Biochemist: The target is Protein U from Myxococcus xanthus: ATATANLNVTANVGGACSIGSGAGGGTLNFGTYDPVVVNSALGVDLFGTGSLSVQCTLLSTAVITLGQGLYPAAGSTAAVPLRRMRNAASTDYLSYFLYMDVTRLIAWGNTSGTGLPFLGLGLPVPVQVYGTVPRGQNVPSGTYNDTVVATITF

The starting nanobody is: QLQLVESGGGLVQAGGSLRLSCTASGSTYGRGWFRQGPGKEREFVAYIYGNDGSTYYADSVKGRFTISRDNAKNTLYLQMNSLKSEDTAVYYCAALGWNDGSYEVVWGKGTRVTVSS

Structure prediction before any mutation:
Amino acid sequence: ATATANLNVTANVGGACSIGSGAGGGTLNFGTYDPVVVNSALGVDLFGTGSLSVQCTLLSTAVITLGQGLYPAAGSTAAVPLRRMRNAASTDYLSYFLYMDVTRLIAWGNTSGTGLPFLGLGLPVPVQVYGTVPRGQNVPSGTYNDTVVATITF
Amino acid sequence: QLQLVESGGGLVQAGGSLRLSCTASGSTYGRGWFRQGPGKEREFVAYIYGNDGSTYYADSVKGRFTISRDNAKNTLYLQMNSLKSEDTAVYYCAALGWNDGSYEVVWGKGTRVTVSS
Repeated sequence: ATATANLNVTANVGGACSIGSGAGGGTLNFGTYDPVVVNSALGVDLFGTGSLSVQCTLLSTAVITLGQGLYPAAGSTAAVPLRRMRNAASTDYLSYFLYMDVTRLIAWGNTSGTGLPFLGLGLPVPVQVYGTVPRGQNVPSGTYNDTVVATITF
Repeated sequence: QLQLVESGGGLVQAGGSLRLSCTASGSTYGRGWFRQGPGKEREFVAYIYGNDGSTYYADSVKGRFTISRDNAKNTLYLQMNSLKSEDTAVYYCAALGWNDGSYEVVWGKGTRVTVSS
């Protein structure tokens, strides 16, 4: 003879996200900006892409925001960042923009309404950051750097 | 309220093909397909992120399924080729939307796909 009973087993899974560097080790490298010919006022903008690696639990909703950087221009806000890179050897700046879309129309801000909405798939997702250094900036030679904090809020 | 309506489900022989459609009533930040097989949990199938159109697939469907969208018709598609019996499920359209202060997942009612041997 056999006897059986049911055991109800439950667990709770909290939503969680992680964010880190993607391809390129967390660097968006625009390469060379040529203020005289290629990227002059009559030339073209300089484009670059960076990558983040984002993983959230399946079906979790989140927003990815990007900070204003270390050297924001006057008038910069969290919602409308005016980002600049700074010359390593001086106090000269090179303005740049970060976008969430491939056509570079939607600026990436640091508020819930200006960040990138994200749906977790339970797997790491490469999230691209689309950058532009506008043409026509008359700046000294040298290496220009900035640091932007990426934050995921869930 | 954002609404999603799926269509295109049906009965198909193993090895066959089927195309699912999902029309959205409004803007989304991304859309995708999930499925729930008999006695199974709902699982991810494919997703398009709205910001750049990048696509992502579950390993079980890579190479066989293709997700796409027609923005003019606000319609999401799932082309399912080389169908197998394990693809039998109710397929749900899902979207990431904004509703009164928060981002949320919106679900369609589902469309049934049955793959016979």

Structural biologist: All the structures and binding effects discussed here are predictions, not measurements.

Biochemist: Numbering each chain sequentially, what do the binder changes Y29F and D52W do?

Structural biologist: Y29 rests on target P117, and D52 hydrogen-bonds to target Y130. Predicted affinity is lower, so the start remains the current lead. F29 keeps its contact, while W52 shifts to target L116 and V127. Losing the Y130 bond, and another between binder N51 and target M100, may be the cost.

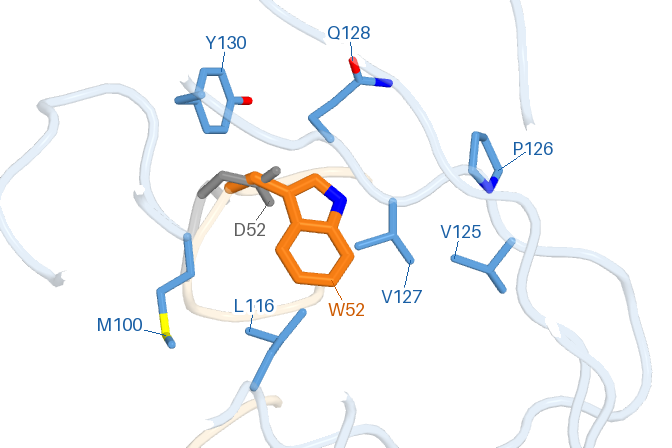
D52W near target L116, V127 and Y130, with the old side chain gray, the new one orange and target residues blue. Each close-up shows one of several predicted models, with close polar atoms joined by dashes; the text goes by what most predictions agree on, which may be fewer bonds.

Biochemist: What about N51E with D52Y?

Structural biologist: Alongside D52's bond, N51 touches target L116 and bonds to the M100 backbone. This variant has lower predicted affinity. E51 finds no stable partner, and Y52 moves to target D101 and T103, probably a poor exchange for those contacts.

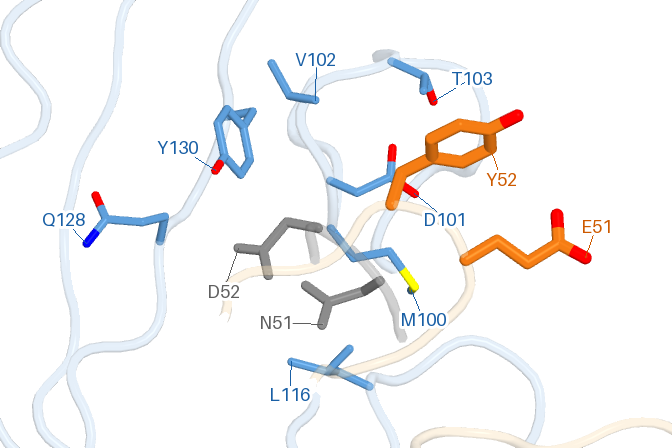
N51E and D52Y amid target M100, D101, T103 and Y130.

Biochemist: And Y47M alone?

Structural biologist: Y47 lies against target L119 and L121. With methionine, predicted affinity is far lower. Both leucines remain in contact, though binder Y49 loses target V125. The contacts hardly explain so large a drop; perhaps a rigid ring supports this patch better than a flexible chain.

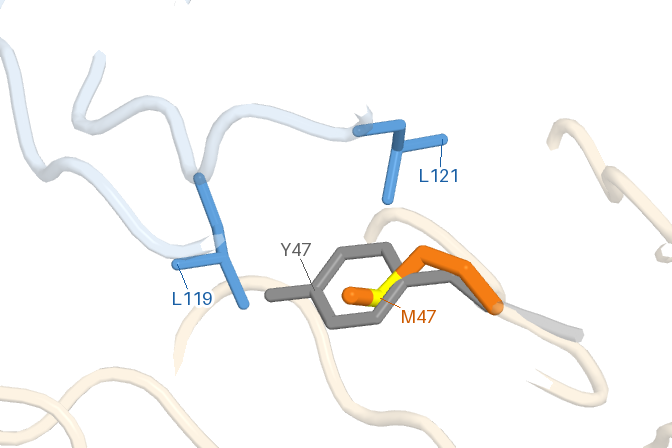
Y47M beside target L119 and L121.

Biochemist: How does Y103V fare?

Structural biologist: Y103 touches target V63 and P117, and its backbone bonds to T61. Predicted affinity is higher, making this the current lead. Valine keeps that bond and P117 while trading V63 for packing against T61. It may fit this strand more snugly, although binder D52 loses its bond to target Y130.

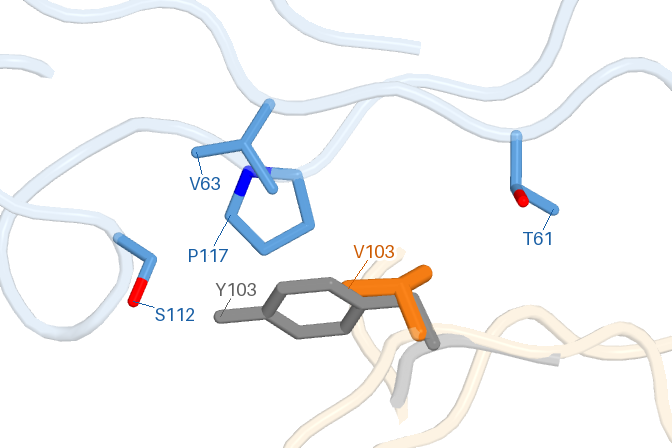
Y103V among target T61, V63 and P117.

Biochemist: What happens on adding Y29W and E104Y?

Structural biologist: Y29 meets only target P117, and E104 grazes target T61. The pair gives slightly higher predicted affinity and is carried forward. W29 spreads across target M100, D101, I106, L116 and P117, while Y104 stays peripheral. The larger ring plausibly buries more nonpolar surface, but neither change is tested alone.

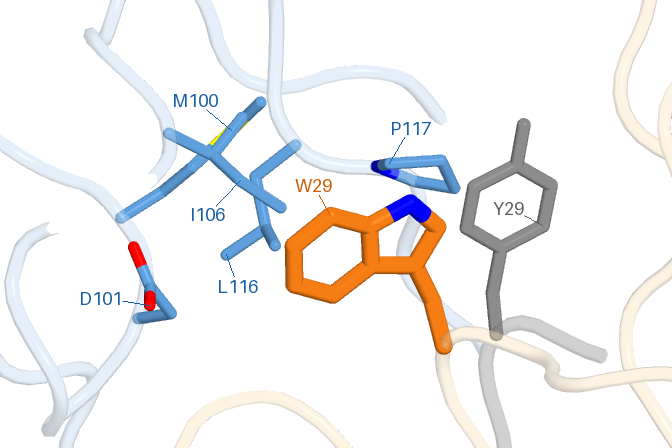
Y29W with target M100, D101, I106, L116 and P117.

Biochemist: And N99Y with G101D?

Structural biologist: Binder N99 has no lasting target contact, and G101 just brushes target S112. Predicted affinity is about the same, so the current lead stands. Binder W98 gains target V63 and S112, but neither new side chain engages further, which may be why little changes.

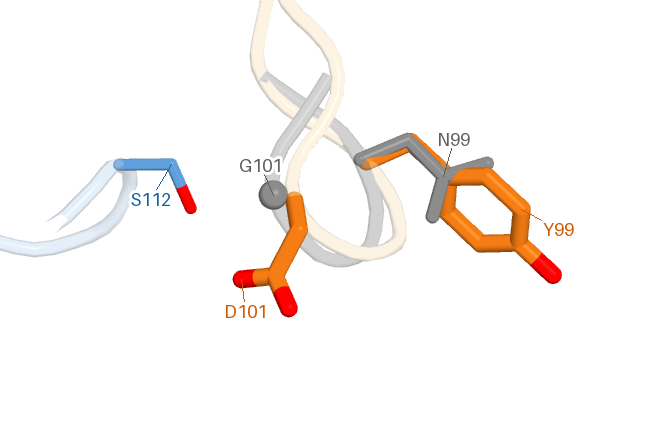
N99Y and G101D near target S112.

Biochemist: What does Y47M do when paired with D52L?

Structural biologist: Y47 covers target L119 and L121, while D52 now only skims target V102, P126, Q128 and Y130. Predicted affinity comes out far lower. M47 retains both leucines and L52 reaches V102. Since Y47M alone behaves similarly, losing the ring is the likely cause.

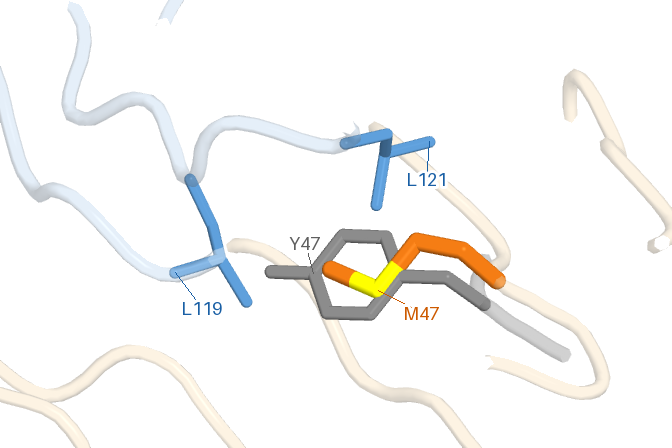
Y47M against target L119 and L121.

Biochemist: How about D52M and V103W?

Structural biologist: D52 has only those glancing contacts; V103 touches target T61 and P117, with a backbone bond to T61. Predicted affinity is essentially unchanged, and neither change is kept. W103 gives up T61 for target V63 and a bond to the S112 backbone, while M52 meets target V127. Gains and losses may cancel.

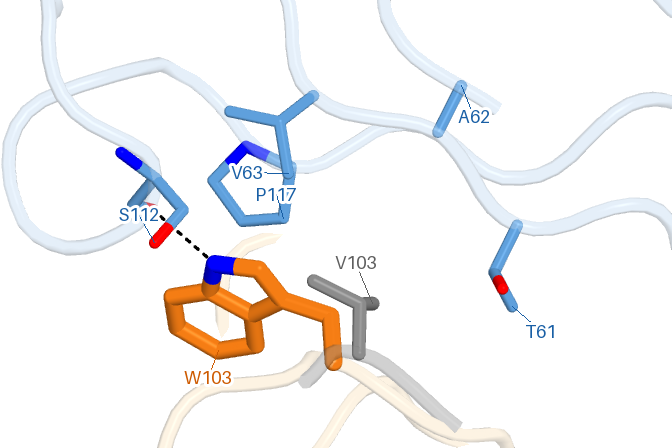
V103W among target T61, V63, S112 and P117.

Biochemist: What comes of G50L with W98M?

Structural biologist: G50 makes no consistent contact, and W98 grazes target S112. Predicted affinity is slightly higher, and this becomes the current lead. M98 settles on target P117 and L50 stays uninvolved, while binder V103 loses its bond to target T61. The added packing may help, though an indirect effect of L50 is possible.

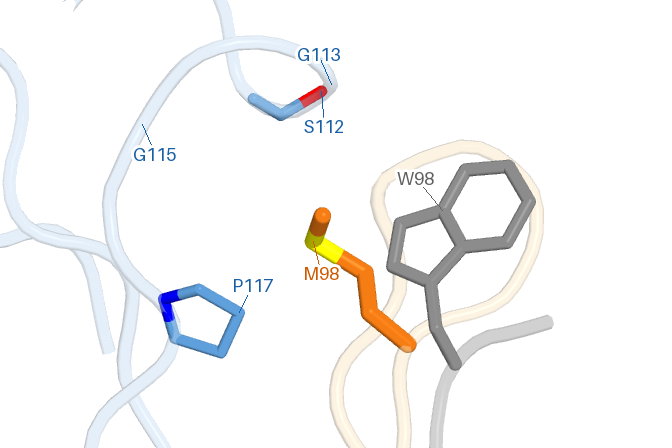
W98M near target S112 and P117.

Biochemist: And Y49R with L50S?

Structural biologist: Y49 contacts target F118, L121 and V125 and bonds to the L119 backbone; L50 has no regular partner. Here predicted affinity is lower. R49 replaces all that with a bond to the backbone of target P126, and S50 adds no contact. A charged side chain probably suits this hydrophobic patch poorly.

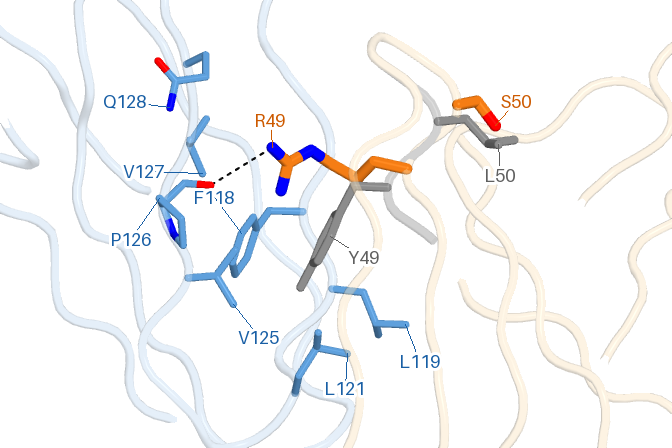
Y49R and L50S near target F118, L119, L121, V125 and P126.

Biochemist: What does V103P do?

Structural biologist: V103 sits against target T61 and P117. Proline gives slightly higher predicted affinity and joins the current lead. It lies along target T61, A62 and V63, so its compact ring may match that strand while stiffening the binder's loop.

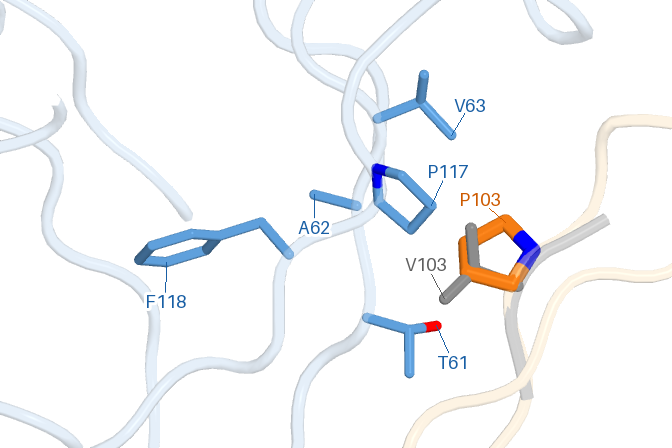
V103P beside target T61, A62, V63 and P117.

Biochemist: And Y49F?

Structural biologist: Y49 still touches target F118, L121 and V125 and bonds to the L119 backbone. Without its hydroxyl, predicted affinity is lower. Phenylalanine preserves the packing but cannot make the bond, suggesting that this polar link matters.

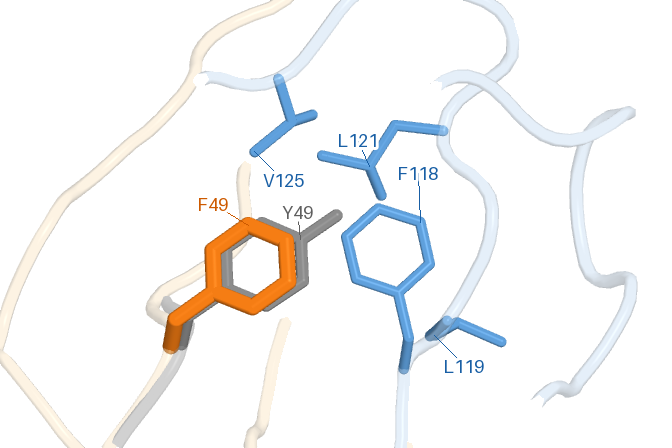
Y49F with target F118, L119, L121 and V125.

Biochemist: How does Y56I compare?

Structural biologist: Y56 leans on target L121, L123 and V125. The variant is lower in predicted affinity. Isoleucine reaches the same residues, so its contacts offer no clear explanation; a broad ring may simply cover them better.

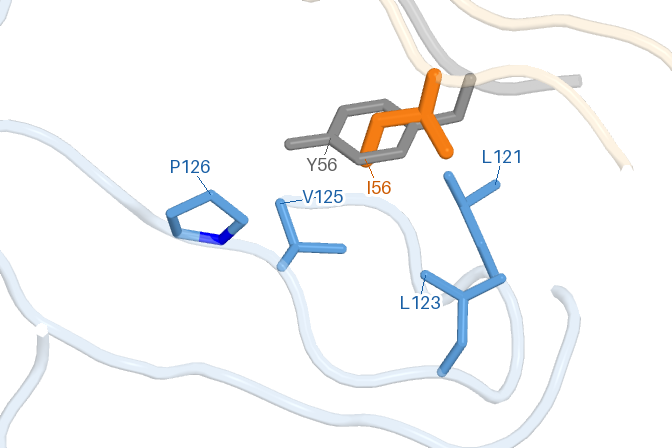
Y56I against target L121, L123 and V125.

Biochemist: What about M98R with G101D?

Structural biologist: M98 touches target V63 and P117, while G101 skims target V63, S112 and G113. Predicted affinity holds about level, so neither change is adopted. R98 keeps P117 and bonds to the backbones of target G113 and G115, and binder D101 meets S112. The cost of stripping water from charged groups may offset those gains.

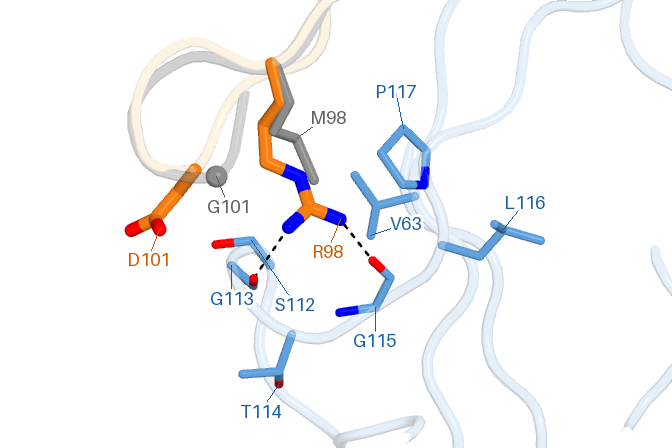
M98R and G101D near target S112, G113, G115 and P117.

Biochemist: Which variant ranks highest overall?

Structural biologist: The one carrying Y29W, G50L, W98M, Y103P and E104Y, whose predicted affinity is far higher than the start's: QLQLVESGGGLVQAGGSLRLSCTASGSTWGRGWFRQGPGKEREFVAYIYLNDGSTYYADSVKGRFTISRDNAKNTLYLQMNSLKSEDTAVYYCAALGMNDGSPYVVWGKGTRVTVSS

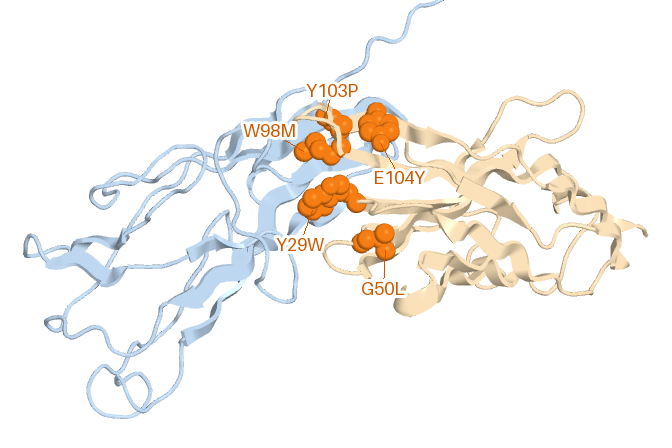
The final complex, with the target pale blue, the binder pale orange and side chains that differ from the start as orange spheres.

Biochemist: So what does this target want from a binder?

Structural biologist: The predictions favor aromatic rings at binder positions 47, 49 and 56, covering the target's hydrophobic stretch from F118 to V125, with tyrosine at 49 for its hydrogen bond. Binder F44 and L96 add to that cover, while F34 and W107 meet target L59. They also favor compact proline or valine at 103 and, more tentatively, tryptophan at 29 and methionine at 98, both against target P117. Binder N51 supplies hydrogen bonds to the target backbone.

They disfavor methionine at 47 most strongly, then losing tyrosine at 49 or 56. Variants with an aromatic at 52 also rank lower, though always with a second change, and added charge at 98 and 101 brings no predicted gain.